A binder for this site has to hold on to a surface made mostly of β-strands, where backbone hydrogen-bonding groups lie among methionine, valine and aromatic side chains, with charged residues close by. The problem is to satisfy the polar groups and cover the greasy ones at the same time. The target is a DUF2914 domain-containing protein from Reinekea, and the binder is a 75-residue miniprotein. All structures and effects on binding here are computed, not measured.

Target sequence: MKKSLAVLALALTSAFVMAEPEVSRHQFTSAVIDREPVDALTDAMNVNPIFYFTDLRGYEGTTVTHRWLFNGDAMAEVMFNVAGPRWRVYSTKRFQPEWDGEWVVEVVDEAGQVVSSDAILIQID

Starting binder: ERERRRRARDELEEILELLRRRHGVQRVTIEETPVSYRATARDADGRLYVVNIQLDGDYQVYQDDADGAYPLELA

Folding the sequences together gives this model.
Amino acid sequence: MKKSLAVLALALTSAFVMAEPEVSRHQFTSAVIDREPVDALTDAMNVNPIFYFTDLRGYEGTTVTHRWLFNGDAMAEVMFNVAGPRWRVYSTKRFQPEWDGEWVVEVVDEAGQVVSSDAILIQID
Amino acid sequence: ERERRRRARDELEEILELLRRRHGVQRVTIEETPVSYRATARDADGRLYVVNIQLDGDYQVYQDDADGAYPLELA
């Protein structure tokens, strides 16, 4: 009466290892070379354009958006279709002279949830 | 506002025509947000191309590859 007990329990635990989505890297950078960011910026003086890089894990089959905000206003939205279990994408923005200040990029999942964000101080002469 | 949207939409159509001519893209779907247009298209092999164009005229064209979406340079 005891042979059906412990054997079935182990098959269910392995399914959770790869289930949680993650933005494993997220950063502003001055350039992306060979699909990798060259630096990580929190401020920039007269650097135009600026890139925002994300390494997306676990978002396959969904869309992910980079939303660029200036003074809380959405100035650009770049949507990516994620076609693999590890997906590297980056967006870029060219800044006009009157856009000095703090910019934020929000990483927004398909459900509309902000799953990551970063800020950069931009100064343009 | 209507003029900026018209201009962005016209530029999007020019970019899509270029993609059609150079890469054979088809089945274009266009989506609109408050600040942008996004177009998706696929070539005969199923490879995805995405155009994001902002109302300020800034745009990016991406082509899918094995582990990410990467910029496609238009000459």

Each trial alters the template, meaning the best design so far, and is compared with it. At first this is the starting binder.

The first trial combines D64N and D65E in the binder's fourth strand. D64 rests against target W87, and D65 forms a salt bridge with target R35. The modelled interaction gets stronger, and this variant becomes the template. N64 keeps the tryptophan contact and adds a hydrogen bond to the backbone of target N81, while E65 preserves the salt bridge. Binder N52 also gains a bond to the backbone of target M79, and binder Y70 engages target R88. An amide can donate a hydrogen bond where a carboxylate cannot, which may help, but the two changes are not tested separately.

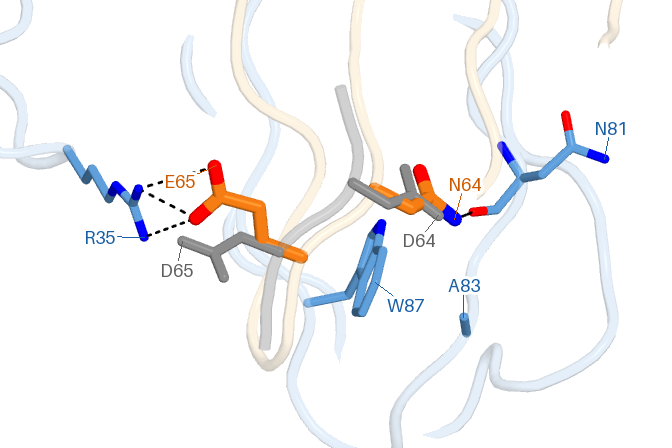
D64N and D65E near target R35, N81 and W87, with old side chains gray, new ones orange and target residues blue. Here and below, any dashes link polar atoms that lie close in one sampled model; some don't hold up in repeat predictions, and the text doesn't count them.

Next is R38F, in the second strand, where the arginine lies against target M79. Predicted binding is essentially unchanged, so the template stays. The phenylalanine touches the same methionine, suggesting that a ring can stand in for the hydrocarbon stretch of arginine.

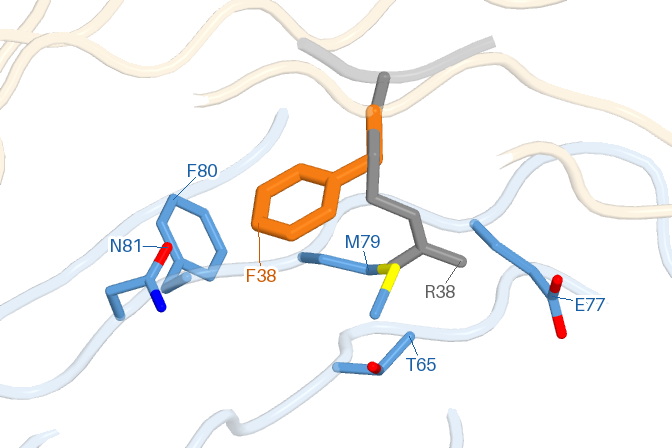
R38F beside target E77, M79 and N81.

Q54H and A69V are tried together. Q54, in the third strand, contacts target A76 and hydrogen-bonds to the backbone of E77; A69, in the fifth, pairs backbone to backbone with target R88. This variant is predicted to bind more weakly. Both positions keep their contacts, and V69 also reaches target F80 and V89. However, binder T33 and N52 lose hydrogen bonds to target E77 and M79, and binder Y62 trades contact with target V78 for a bond to the M79 backbone. These shifts may outweigh the added packing, though neither change can be singled out.

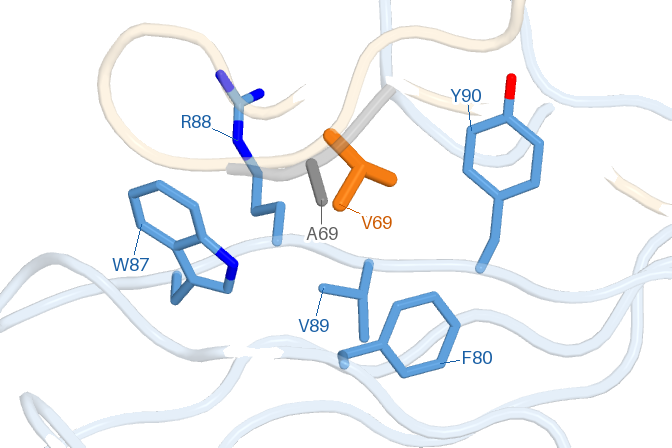
A69V among target F80, W87, R88 and V89.

N64F replaces the asparagine that bonds to the target's N81 backbone and leans on W87. The modelled interaction becomes much weaker, and the binder can no longer be placed reliably. Phenylalanine has no side-chain donor and is much larger, so a lost bond or crowding could be responsible.

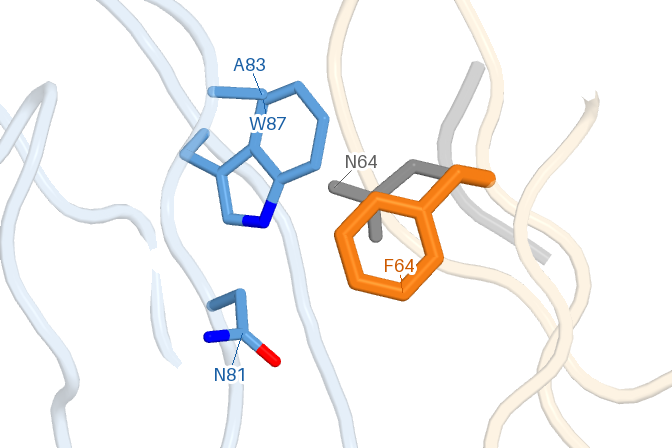
N64F near target N81, A83 and W87.

A69P again changes the alanine whose backbone pairs with target R88. The design is predicted to bind more tightly and becomes the template. Proline lacks a backbone NH and gives up that pairing, but it settles against target W87 and V89 and accepts a backbone hydrogen bond from target R35, as does binder D67. Binder Y62 exchanges its contacts with target V78 and Y90 for bonds to the M79 and N81 backbone, and binder E65 loses its salt bridge. Since the earlier valine also added nonpolar contact, the benefit may come from proline's particular shape and the rearrangement around it.

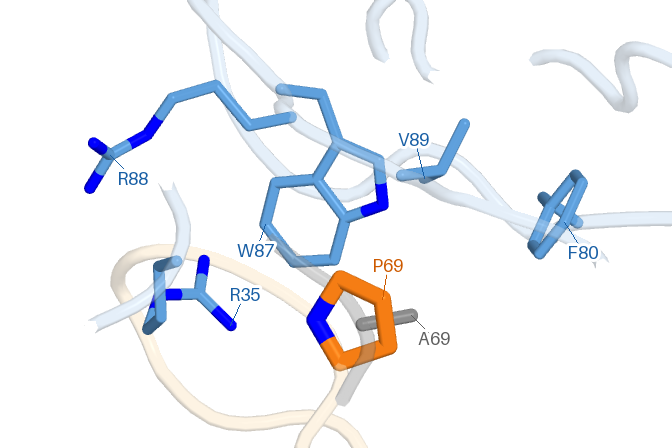
A69P with target R35, W87, R88 and V89.

R38G removes a side chain that, in this template, covers target M79 and hydrogen-bonds to N81. Predicted binding weakens. Glycine scarcely reaches the methionine, and binder T33 loses its bond to target E77. Given that phenylalanine was tolerated, the position seems to need bulk more than charge, although glycine may also loosen the strand.

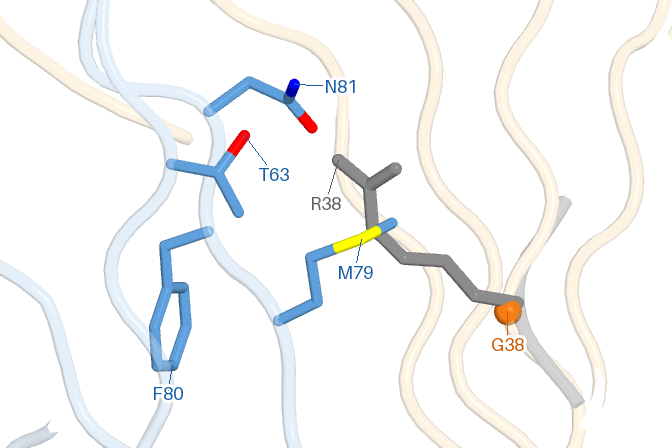
R38G next to target M79, F80 and N81.

P71L alters a fifth-strand proline that only grazes target Y90. The modelled interaction gets weaker. Leucine does contact Y90 and bonds to it through its own backbone, but binder Q60 shifts toward target T92, binder Y62 gains a bond to the Y90 backbone, and both N52 and Y62 of the binder lose their bonds to the target's M79 backbone. The local gain probably comes at the expense of the fit along that strand.

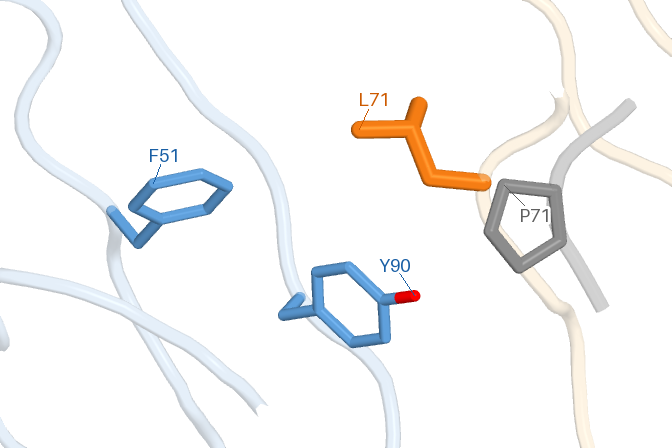
P71L near target F51 and Y90.

A66M and D67E change neighbouring loop residues. A66 has only a glancing contact with target W87, and the backbone of D67 bonds to target R35. The pair is predicted to bind much more weakly. M66 still hardly meets the tryptophan, E67 forms a salt bridge with target R88, and the backbone bond to R35 passes to binder G68. These contacts do not explain so large a drop, but they show that a new salt bridge is no guarantee of improvement.

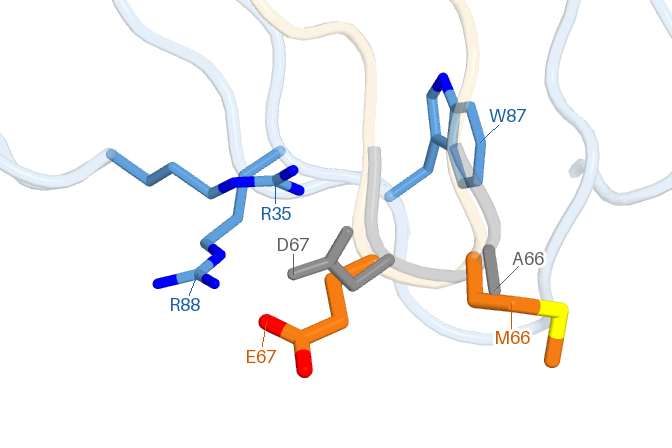
A66M and D67E near target R35, W87 and R88.

Q54H returns, now with D67K. Q54 contacts target A76 and the E77 backbone, while D67 makes its backbone bond to target R35. Predicted binding is far weaker, and no dependable bound arrangement emerges. A lysine near target R35 and R88 could be repelled, but the histidine, also present in an earlier weakened variant, may contribute.

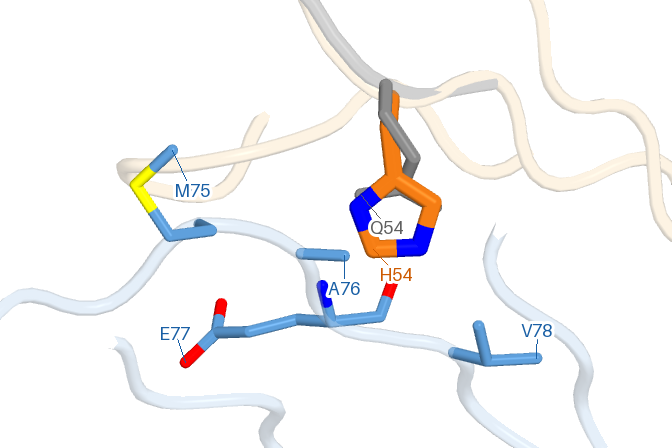
Q54H near target A76, E77 and V78, with the variant laid onto the template's pose.

G68K puts a side chain on a fifth-strand glycine that just brushes target R35 and W87. The modelled interaction weakens sharply. The lysine lies against R35, bringing two positive charges together. Binder Y62 loses both bonds to the target backbone, and binder N64 comes away from target W87. Repulsion is a likely cause, though the chain may also need glycine's flexibility here.

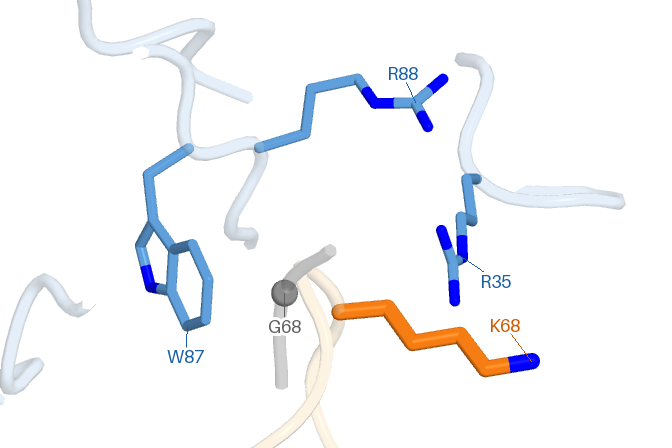
G68K beside target R35, W87 and R88.

The next trial pairs D56M with E65W. D56, in a loop, makes a salt bridge with target K93 and touches W99, whereas E65 now has little contact beyond skimming target W87. This design is predicted to bind far more weakly, and its position on the target is uncertain. Methionine cannot replace the salt bridge, and tryptophan may be hard to accommodate; either could account for the result.

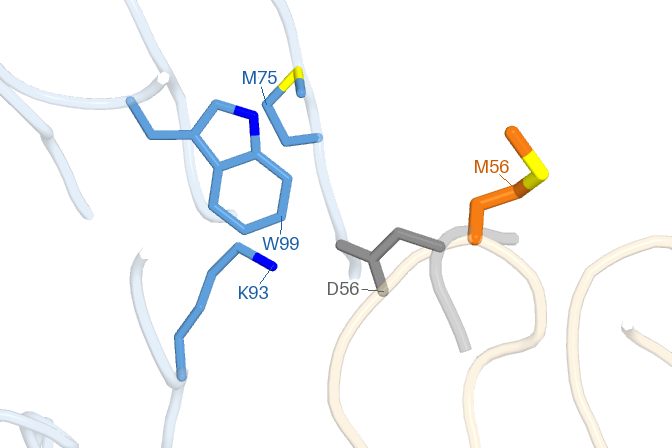
D56M near target M75, K93 and W99.

L48V and N52H both lie in the third strand. L48 rests on target N81, and N52 contacts target V78 and bonds to the M79 backbone. The modelled interaction is much weaker. H52 keeps both contacts, but the shorter V48 has no consistent partner. Binder Y62 and N64 lose their bonds to the target's N81 backbone, and N64 leaves target W87. Binder Q60 and D67 gain contacts, yet the loosening around N81, whichever change causes it, seems to matter more.

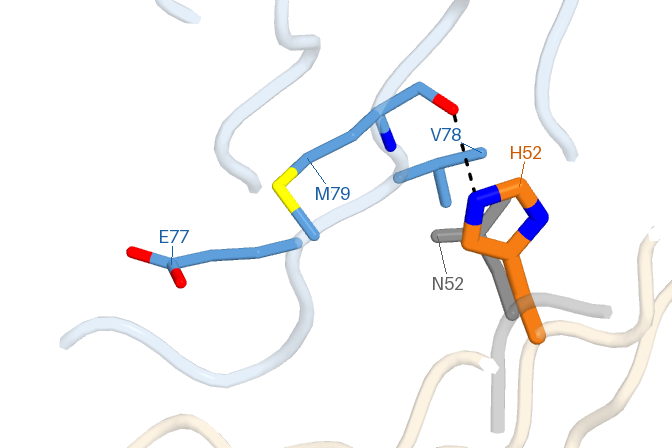
N52H against target E77, V78 and M79.

Y62R replaces a fourth-strand tyrosine that lies against target F80 and bonds to the backbone on either side, at M79 and N81. Predicted binding falls steeply, leaving no trustworthy model of the complex. Arginine can donate hydrogen bonds too, but a flexible, charged chain is probably a poor substitute for a ring that presents a hydroxyl while covering a phenylalanine.

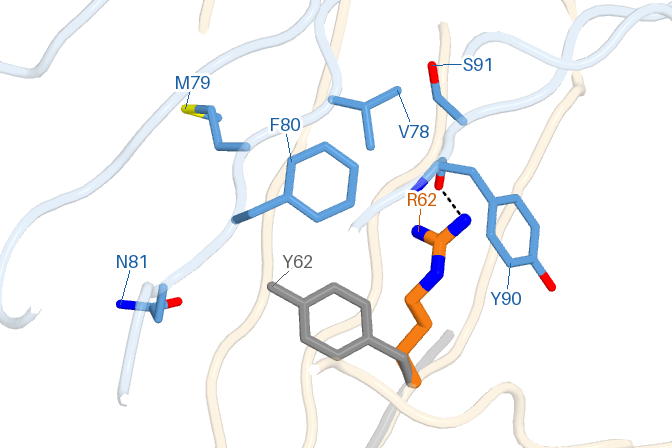
Y62R among target V78, M79, F80 and N81.

T33S trims a first-strand threonine that hydrogen-bonds to target E77. The modelled interaction holds about level, and the template is retained. Serine makes the same bond, so the methyl group appears dispensable. Elsewhere, target R35 gives up its bond to binder P69 and forms a salt bridge with binder D67 and a hydrogen bond with binder Y70.

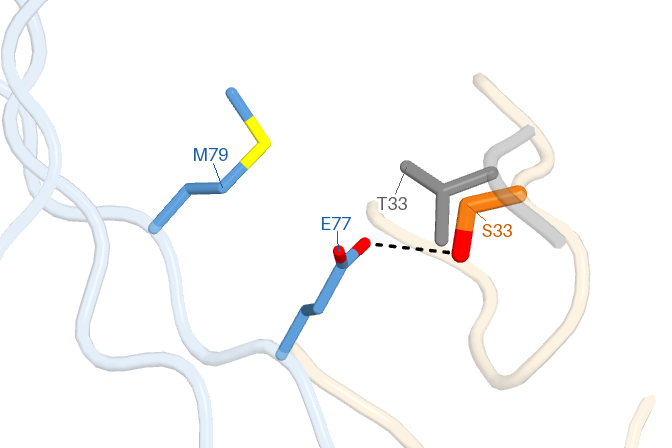
T33S near target E77 and M79.

S36E lengthens a second-strand serine that is only marginally in contact with target E77. The variant is predicted to bind much more weakly. The new glutamate lies against E77 and bonds to its backbone, while binder Q54 loses its own bond there. Displacing that glutamine and bringing two acidic side chains together may both be costly.

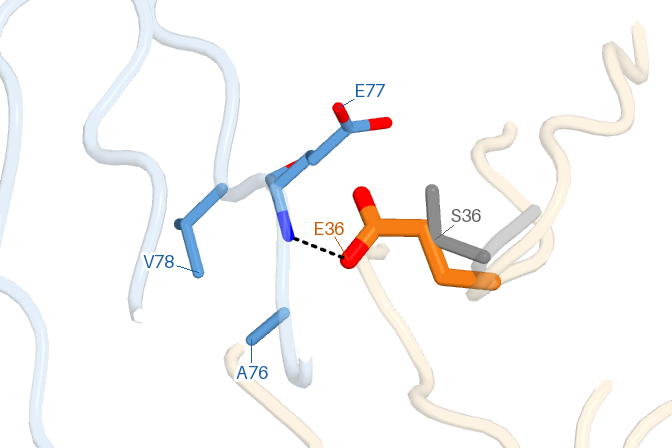
S36E beside target A76, E77 and V78.

P34N changes a loop proline with no lasting contact with the target. Predicted binding stays about the same, and the change is not kept. The asparagine finds no steady partner either, which probably explains the tolerance. Target R35 switches partners just as it did with T33S.

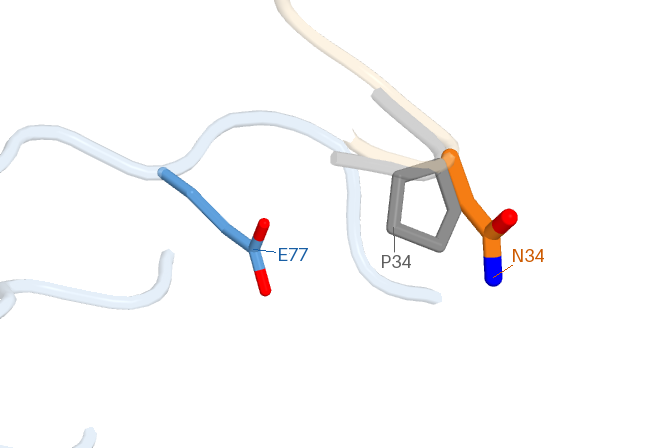
P34N in the vicinity of target E77.

R38F is tried again, this time on the template carrying A69P, where R38 contacts target M79 and hydrogen-bonds to N81. The modelled interaction gets stronger, and the variant becomes the template. F38 gives up the hydrogen bond but lies across both E77 and M79 of the target. Earlier it contacted only M79, so the adjusted fit may let the ring cover more surface. The value of a change can depend on the rest of the design.

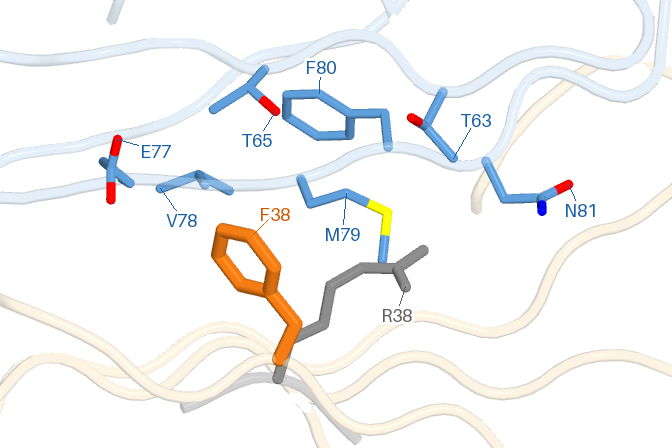
R38F with target E77, M79 and N81.

This is the best design overall, carrying R38F, D64N, D65E and A69P. It is predicted to bind much more tightly than the starting binder, and its interface is modelled with confidence.

Final binder: ERERRRRARDELEEILELLRRRHGVQRVTIEETPVSYFATARDADGRLYVVNIQLDGDYQVYQNEADGPYPLELA

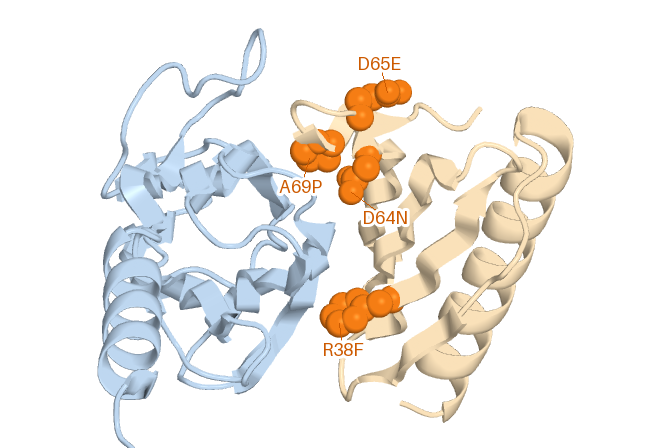
The final complex, with the target pale blue, the binder pale orange and side chains that differ from the start as orange spheres.

The predictions favor a binder that satisfies the target's backbone from E77 to N81 with neutral polar side chains while covering the nonpolar groups beside it. In the binder, Q54 serves target E77, N52 serves M79, Y62 spans M79 and N81 over F80, and a small amide at 64 serves N81 next to W87. For packing, they favor a large side chain at binder position 38, with phenylalanine the best tried, and proline at 69 against target W87 and V89. Binder V35 covers target A74 to E77, and binder L48 rests on target N81.

Around this core, a hydroxyl at binder position 33 suits target E77, and binder D56 and D58 pair with target K93, although these two are never tested alone. The predictions argue against positive charge near target R35, an acid at binder position 36, glycine at 38, arginine at 62, phenylalanine at 64 and leucine at 71. More generally, they disfavor new contacts gained at the cost of the hydrogen bonds to the target's E77 to N81 backbone.